Mutating a minibinder against a Comamonas FHA domain-containing protein

The starting design is a helical minibinder of 73 residues that rests its first and fourth helices against the strands and neighboring loops of an FHA domain-containing protein from Comamonas. All structures and binding outcomes here come from computation, not measurement.

Target: MLPEIVVTHKASAEPRSITLQEGFTTFGRFRESVICLNDPGVSRDHGAFSLRFGVLVIEDHHSLNGVVMDGIKVKRKVLHSGDRLNVGPFEIYVKSGSVDPLAIAGNEGQAA

Starting design: SEEERREERRRFMEIVREMTRDVEPLIRRGAGTMSIAELSRKSGIDERSLKTLIRLLREFEEEEEEEEEEEQQ

Predicted starting complex, target first:
């Protein structure tokens, strides 16, 4: 199942659900970003999500305000379900993230 | 296309290598050098995530070796 994030601007409180696709998904204030976060607190090319092999990674592209998780700026981070992070005034909640390696076989209980 | 998928995979694995840069030489030198807990502390990556990244690095290296050997084409 593809990862899903919920993006909420602190001032708006209207959440936006986004299903992330295989490959790169750019985000930033730039209109050409795949996820456009239109706010001065977001850099033009702020970062990207990368999804492959069931692993979801977020990267910071040398943004001014960074990608913040638990109050700490992160450069690159593997994202799991339940993770929360901030990009400027936006909160990004990872509703479903990277697949647990042990769970790949465990989804079926016993392999056929 | 298949070429585009291979390029995206290589880009992703470059990200993985950068995330694991501080511990990659220890991983490549062989099993038993350090525990997953020690590697986690050195890299700053949680143990669960690190296990996934190590597996991906090994699988990617195996794929590169297969490609370099050139199957009869």
């Amino acid at each position: 199942m593809l990862p899903e994030i919920v993006v909420t601007h602190k001032a708006s409180a209207e959440p936006r659900s986004i299903t992330l696709q295989e490959g790169f998904t750019t985000f930033g204030r730039f209109r050409e970003s795949v996820i456009c976060l239109n706010d001065p607190g977001v850099s033009r090319d702020h970062g990207a999500f990368s999804l492959r092999f069931g692993v979801l990674v977020i990267e910071d592209h040398h943004s001014l305000n960074g990608v913040v998780m638990d109050g700490i700026k992160v450069k690159r981070k593997v994202l799991h379900s339940g993770d929360r992070l901030n990009v400027g005034p936006f909160e990004i909640y990872v509703k479903s993230g990277s697949v647990d390696p042990l769970a790949i076989a465990g989804n079926e209980g016993q392999a056929a | 296309s298949e070429e585009e998928r291979r390029e995206e995979r290589r880009r992703f694995m470059e990200i993985v290598r950068e995330m694991t840069r501080d511990v990659e030489p220890l991983i490549r030198r062989g099993a038993g050098t350090m525990s997953i807990a020690e590697l986690s502390r050195k890299s700053g990556i949680d143990e669960r995530s690190l296990k996934t990244l190590i597996r991906l690095l090994r699988e990617f290296e195996e794929e590169e070796e297969e490609e370099e050997e050139e199957e009869q084409q």

From binder helix 1, Phe12, Ile15 and Met19 lie across the target's strands, while Glu18 forms a salt bridge with target Arg76. Helix 4 meets the target around Val55, Val78, His80 and Pro101. Every mutation below is in the binder, and each candidate is built from and compared with the best design so far.

Problem: What do Phe12→Trp and Leu53→Pro do together? Phe12 nestles among target Ser50, Arg52, Phe53, Val55 and Val57, while binder Leu53 touches target Val78.

Solution: Predicted affinity falls sharply, and no reliable pose emerges. Proline probably disrupts helix 4 and tryptophan may be too bulky, but their effects cannot be separated.

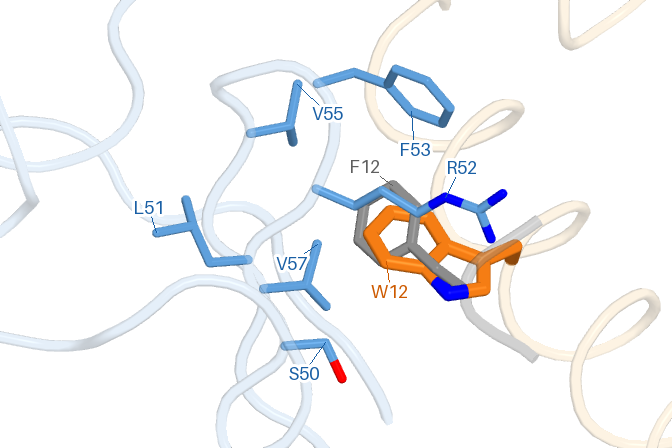
Phe12→Trp, with the old side chain gray, the new one orange, and target residues including Arg52, Phe53 and Val55 blue. Here and below, any dashes link polar atoms that lie close in one sampled model; a bond that most other predictions lack is treated as absent in the text.

Problem: How does a candidate with Ile15→Gln and Thr52→Trp fare? Ile15 contacts target Phe24, Glu59 and Arg76, and Thr52, in helix 4, meets target Pro101.

Solution: The pair is computed to be unfavorable, with an uncertain placement. Glutamine may weaken nonpolar packing, or tryptophan may crowd its neighbors.

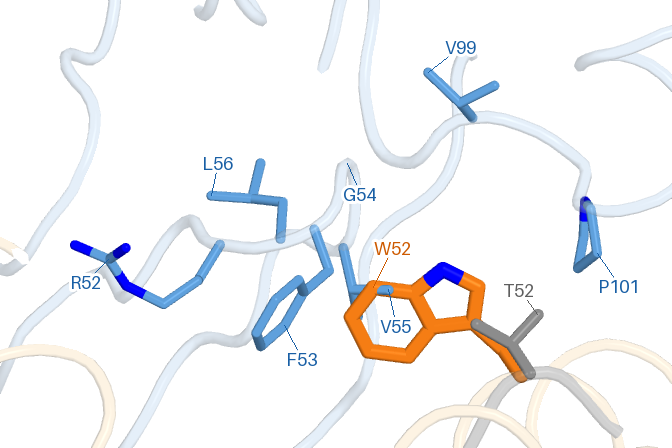
Thr52→Trp overlaid on the earlier pose, near target Val55, Val99 and Pro101.

Problem: What follows from Arg11→Thr with Phe12→Gln? In helix 1, Arg11 lies against target Phe24, and Phe12 covers the patch around target Val55.

Solution: This is predicted to be severely damaging. The new contacts are unresolved, but both mutations plausibly remove packing surface.

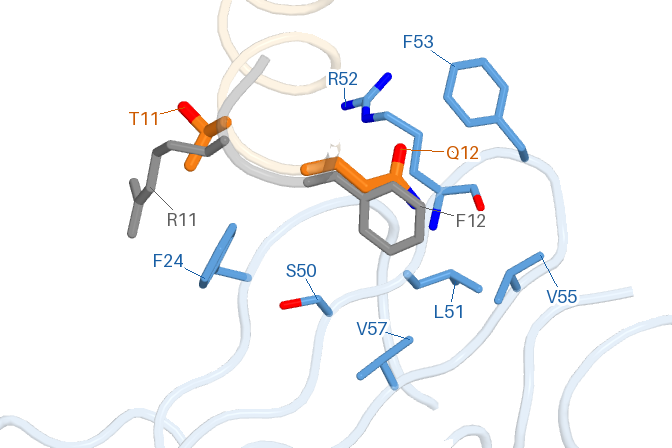
Arg11→Thr and Phe12→Gln overlaid on the earlier pose, with target Phe24, Arg52 and Phe53.

Problem: What happens with Asp46→Val, Thr52→Ile and Leu56→Tyr? Loop residue Asp46 grazes target Lys77 and His80, Thr52 meets target Pro101, and Leu56 rests on target Phe53 and Val55.

Solution: Predicted affinity falls, and the binder's position becomes unclear. Tyrosine may be too large for this part of helix 4, though any of the three could be responsible.

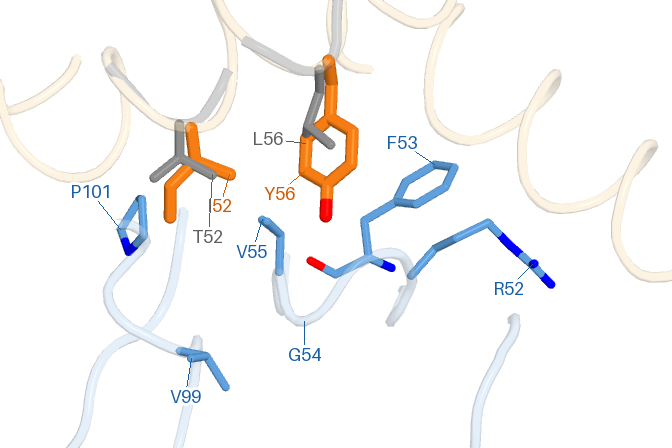
Thr52→Ile and Leu56→Tyr overlaid on the earlier pose, beside target Phe53, Val55 and Pro101.

Problem: What is the effect of Ser49→Val and Thr52→Ser in helix 4? Ser49 touches target Val78 and hydrogen-bonds to target His80, while Thr52 contacts target Pro101.

Solution: The candidate is computed to be strongly unfavorable and has no dependable pose. Valine lacks serine's hydroxyl, so a lost hydrogen bond is one possible cause.

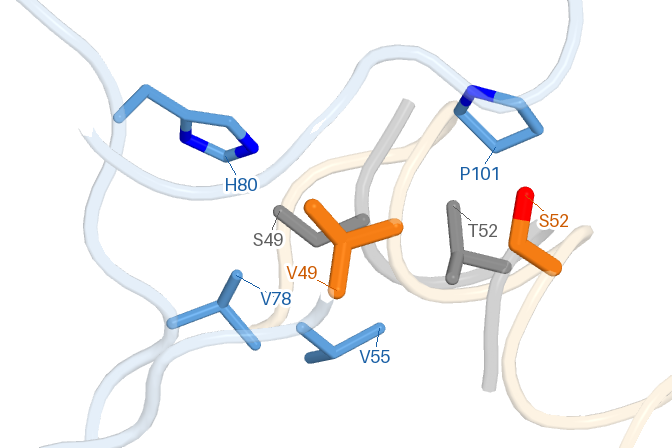
Ser49→Val and Thr52→Ser overlaid on the earlier pose, with target Val78, His80 and Pro101.

Problem: What does Phe12→Ser do alone? The original ring sits among target Ser50, Arg52, Phe53, Val55 and Val57.

Solution: Predicted affinity falls steeply, leaving no convincing arrangement. A small polar side chain presumably cannot replace the ring's broad nonpolar contact.

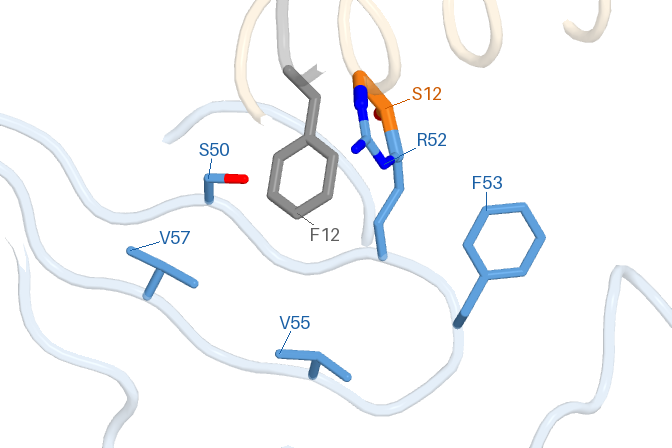
Phe12→Ser among target Ser50, Arg52, Phe53, Val55 and Val57.

Problem: How do Glu8→Ile and Met19→Gln in helix 1 affect the design? Glu8 brushes target Gly23 and Arg52, while Met19 lies against target Val57, Arg76, Lys77 and Val78.

Solution: They are predicted to be very damaging. The pose is uncertain, but glutamine's amide may suit the target's valines less well than methionine does.

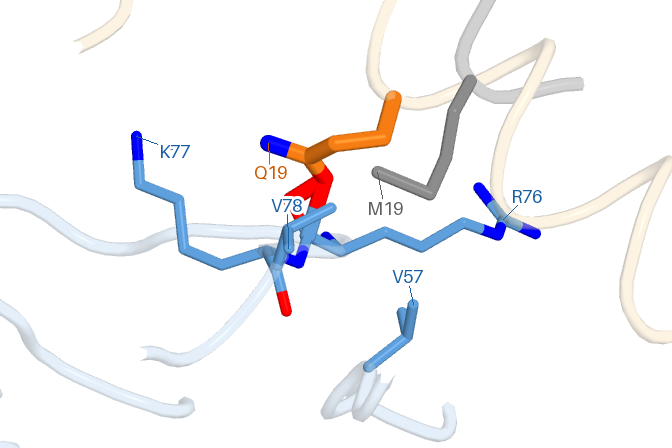
Met19→Gln beside target Val57, Arg76, Lys77 and Val78.

Problem: What about Phe12→Met with Met19→Asp? The original side chains cover adjoining patches that share target Val57.

Solution: The combination is computed to be unfavorable, and its contacts cannot be assigned. Burying aspartate's charge is probably costly, and methionine may replace the ring only partly.

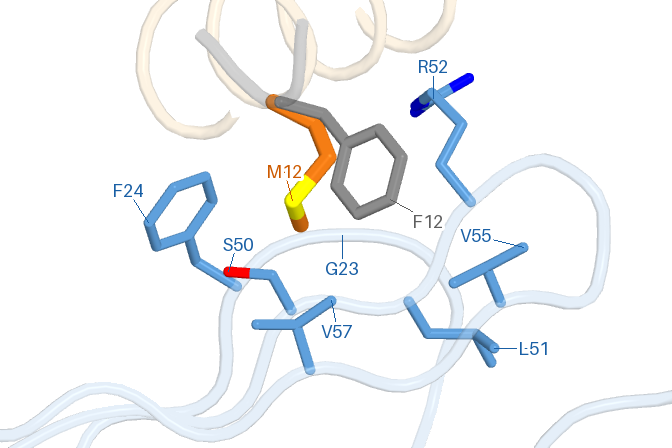
Phe12→Met overlaid on the earlier pose, near target Phe24, Arg52, Val55 and Val57.

Problem: What comes of Glu4→Arg in helix 1 and Phe60→Ala in helix 4? Neither original residue keeps in contact with the target.

Solution: Predicted affinity rises, and both mutations are carried forward. The new residues also make no lasting contact, so the gain is unexplained.

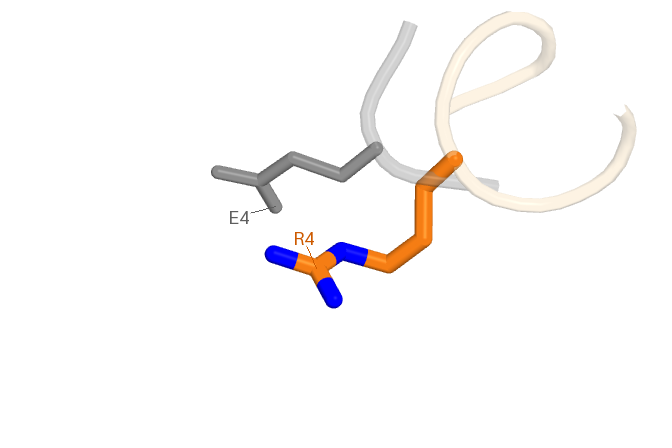
Glu4→Arg, with no target residue near enough to draw.

Problem: How does the design respond to Ile15→His, Asp46→Glu and Arg55→Phe? Ile15 now rests on target Phe24 and Glu59, Asp46 skims target Lys77 and His80, and Arg55 in helix 4 has no regular partner.

Solution: The set is predicted to be highly damaging, with no clear pose. Histidine may fit poorly where isoleucine packs, although that mutation is not isolated.

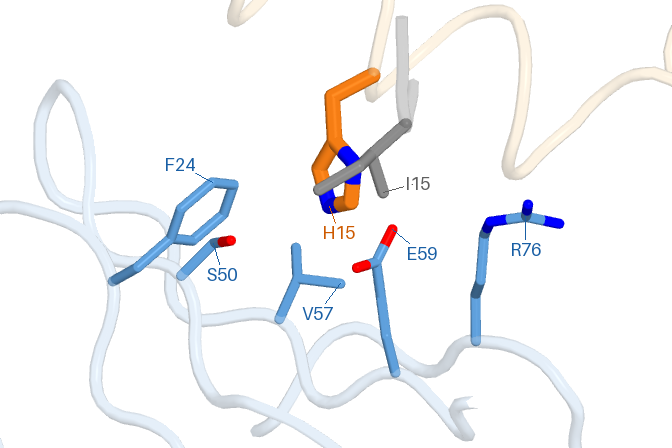
Ile15→His near target Phe24, Val57, Glu59 and Arg76.

Problem: What does Arg11→Phe do by itself? The arginine lies against target Phe24.

Solution: Predicted affinity falls a long way, and the binder cannot be placed reliably. An aromatic neighbor does not guarantee ring stacking, and this site may need arginine's reach or charge.

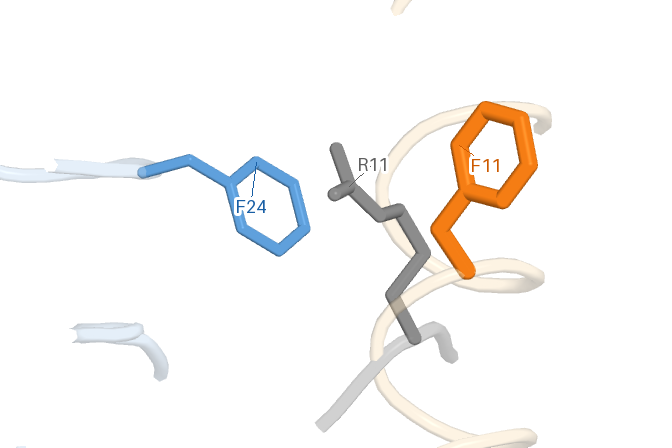
Arg11→Phe next to target Phe24.

Problem: What results from Arg11→Gln, Arg48→Asp and Leu56→Phe? The original residues touch target Phe24, His80 and Phe53, respectively.

Solution: This candidate is computed to be very unfavorable, and its geometry is unsettled. Losing the arginines may cost packing, and Asp48 could repel target Asp100.

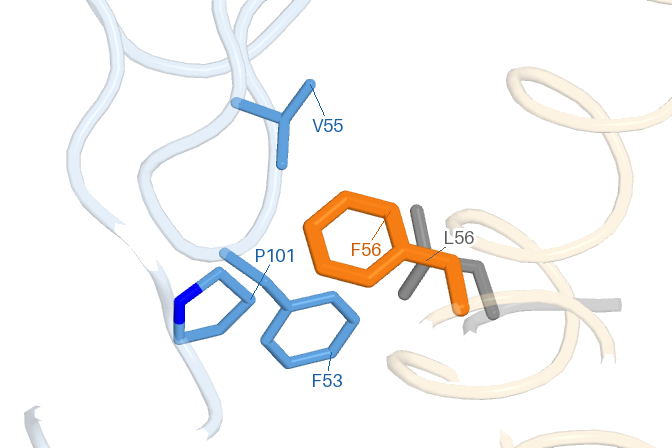
Leu56→Phe with target Phe53, Val55 and Pro101.

Problem: What if Phe12→Ser comes with Ser49→Asn? Phe12 occupies the patch around target Phe53, and Ser49 hydrogen-bonds to target His80.

Solution: The pair is predicted to be severely damaging and yields no trustworthy pose. Losing the ring could suffice, as it does alone, so little can be learned about asparagine.

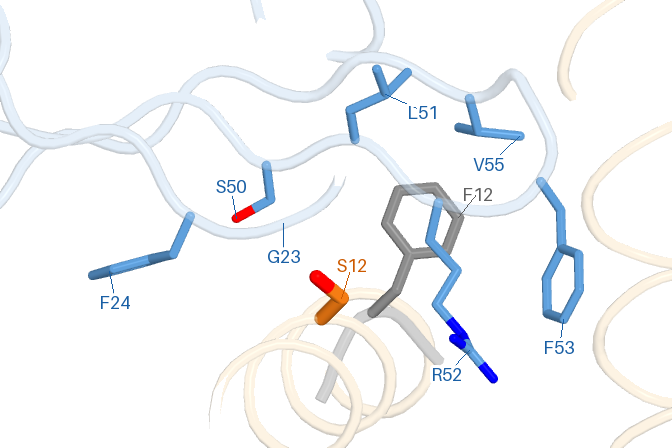
Phe12→Ser near target Phe24, Arg52, Phe53 and Val55.

Problem: What is the effect of Thr52→Leu? In the best design so far, the threonine only grazes target Val55 and Pro101.

Solution: Predicted affinity rises greatly, and the mutation is kept. Leu52 settles against target Val55, Val99 and Asp100. Binder Leu56 regains target Val55, while binder Glu18 stops packing against target Arg76. Leucine probably fills a nonpolar gap that threonine cannot span. Isoleucine and tryptophan differ in shape, but their earlier results may also reflect the mutations that accompany them.

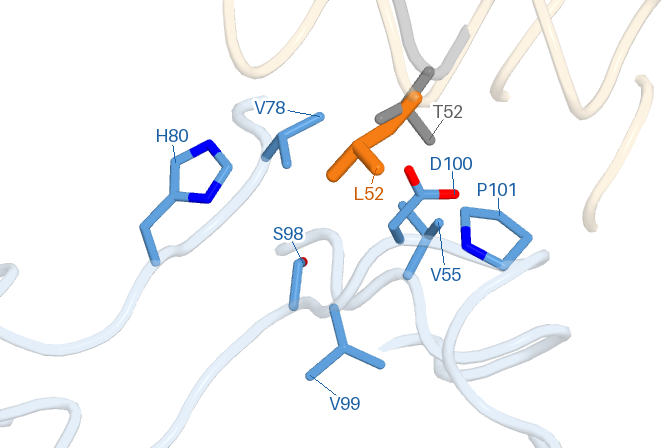
Thr52→Leu among target Val55, Val99, Asp100 and Pro101.

Problem: How do Lys51→Arg, Leu56→Ala and Glu59→Leu in helix 4 fare? Lys51 has no persistent contact, Leu56 touches target Phe53 and Val55, and binder Glu59 brushes target Leu102.

Solution: Together they are predicted to be advantageous, and all are retained. Ala56 and Leu59 both meet target Phe53, while Arg51 stays free. Binder Glu18 packs against target Arg76 again, but binder Glu8 loses a salt bridge to target Arg52, whose charge now lies near binder Arg5 and Arg9. Nonpolar packing around target Phe53 may outweigh those electrostatic costs.

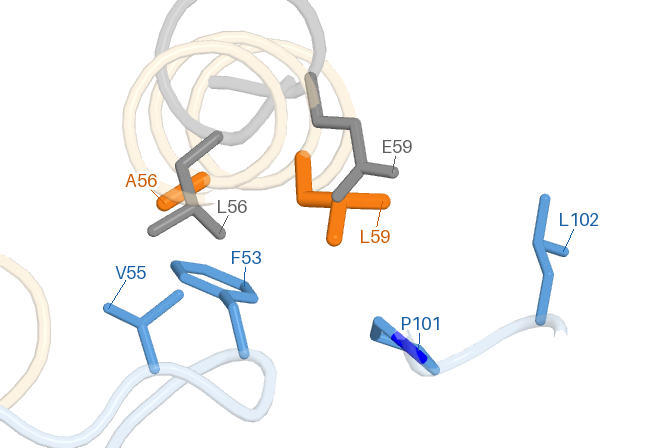
Leu56→Ala and Glu59→Leu beside target Phe53, Val55, Pro101 and Leu102.

Problem: What do Arg9→Leu and Leu53→Phe bring? Arg9 touches target Phe53 near the like charge of target Arg52, and binder Leu53 contacts target Val78.

Solution: They are computed to be strongly unfavorable. Leu9 meets target Arg52 and Phe53, and the new phenylalanine still touches target Val78. Despite gains that include a salt bridge from binder Arg51 to target Asp100, binder Phe12 loses target Phe53 and binder Ser49 loses target Val78. The larger ring may shift the helices, though the contacts do not clearly explain so large a drop.

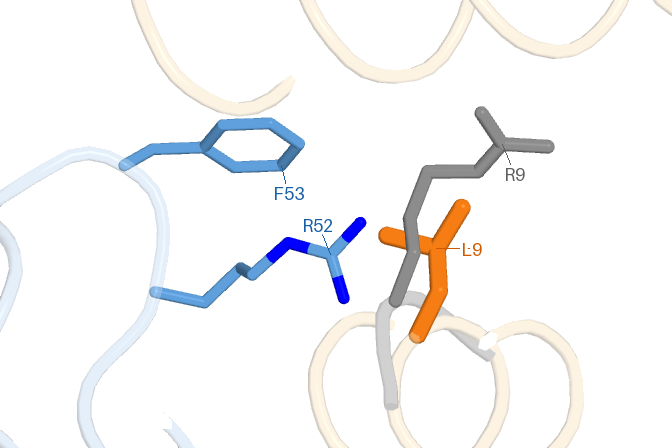
Arg9→Leu with target Arg52 and Phe53.

Problem: What happens with Met13→Arg and Glu24→Leu? Met13 in helix 1 touches target Phe53, while Glu24 in helix 2 has no lasting target contact.

Solution: The pair is computed to be favorable and joins the best design so far. Neither new residue engages the target steadily. Binder Arg11 gains a salt bridge to target Glu59, and binder Arg5 is no longer close to target Arg52. These indirect changes may offset the packing lost by binder Arg9 on target Phe53 and by binder Phe12 on target Ser50.

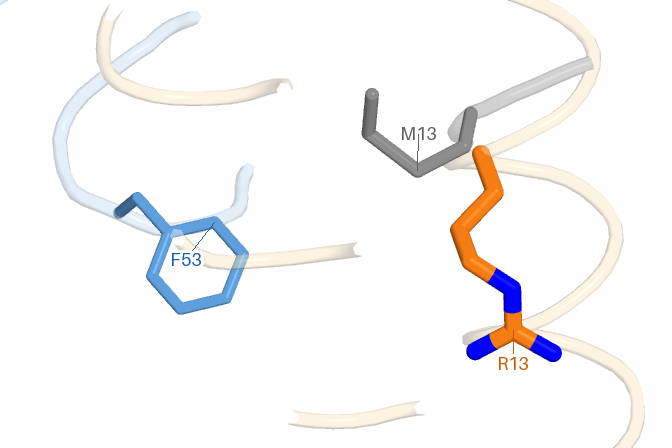
Met13→Arg beside target Phe53.

Problem: What follows from Leu26→Glu in helix 2 and Glu64→Gln in helix 4? Neither original residue consistently touches the target.

Solution: They are predicted to be tolerated, with essentially no change, and are not adopted. Both positions remain outside the interface, which probably explains this.

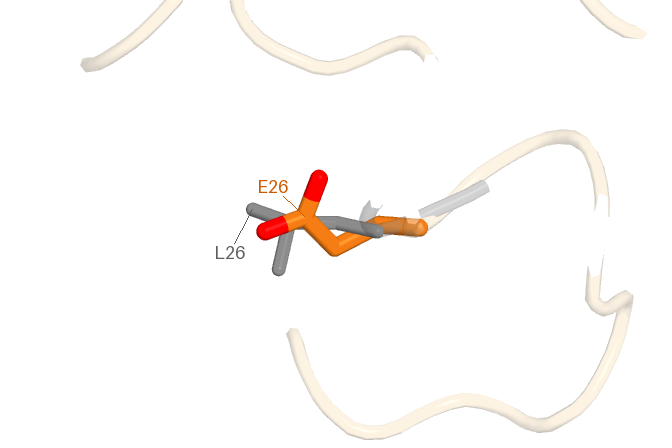
Leu26→Glu, with no target residue within drawing range.

Problem: How does Thr20→Val in helix 1 fare? The threonine has no stable partner on the target.

Solution: Predicted affinity stays about level, so threonine remains. Valine is similar in size and also finds no partner, so it presumably disturbs little.

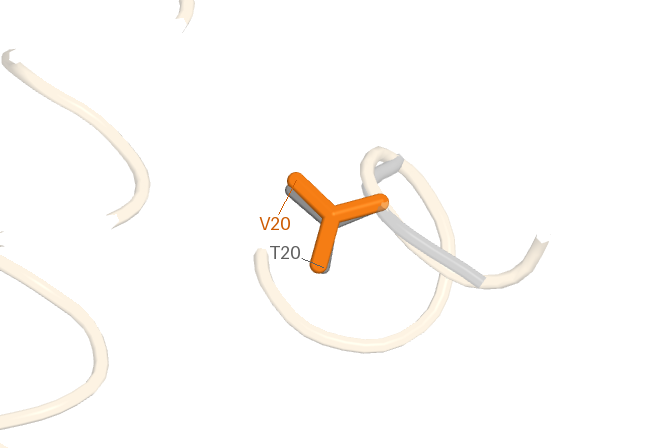
Thr20→Val, with no target residue close enough to show.

The best design overall carries Glu4→Arg, Met13→Arg, Glu24→Leu, Lys51→Arg, Thr52→Leu, Leu56→Ala, Glu59→Leu and Phe60→Ala. Its predicted affinity is far above that of the starting design, and its interface is modelled with confidence.

Final design: SEERRREERRRFREIVREMTRDVLPLIRRGAGTMSIAELSRKSGIDERSLRLLIRALRLAEEEEEEEEEEEQQ

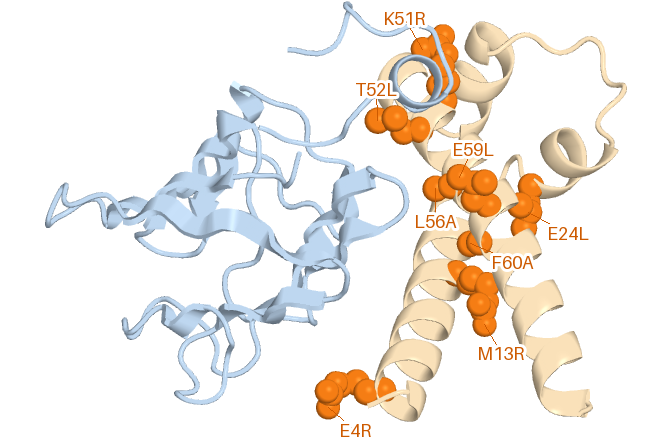
The final complex, with the target pale blue, the binder pale orange, and side chains that differ from the start as orange spheres.

Against this target, the predictions favor nonpolar packing bordered by polar contacts. On binder helix 1, they favor Phe12 against target Arg52 and Phe53, and Arg11 reaching target Phe24 and Glu59, both supported by single mutations. Nonpolar Ile15 and Met19 also appear preferred, on evidence from combined mutations. At the edges, the final model pairs binder Glu18 with target Arg76 and binder Glu63 with target Arg52.

On binder helix 4, the clearest predicted gain is leucine at position 52, against target Val55. The favored arrangement also has binder Arg48 and Ser49 hydrogen-bonding to target His80, binder Leu53 on target Val78, and a small Ala56 beside a nonpolar Leu59 at target Phe53. The predictions argue against a small polar residue at binder position 12 or phenylalanine at 11. More tentatively, they disfavor polar residues at 15 and 19, replacing Ser49, proline or phenylalanine at 53, and aromatic rings at 56.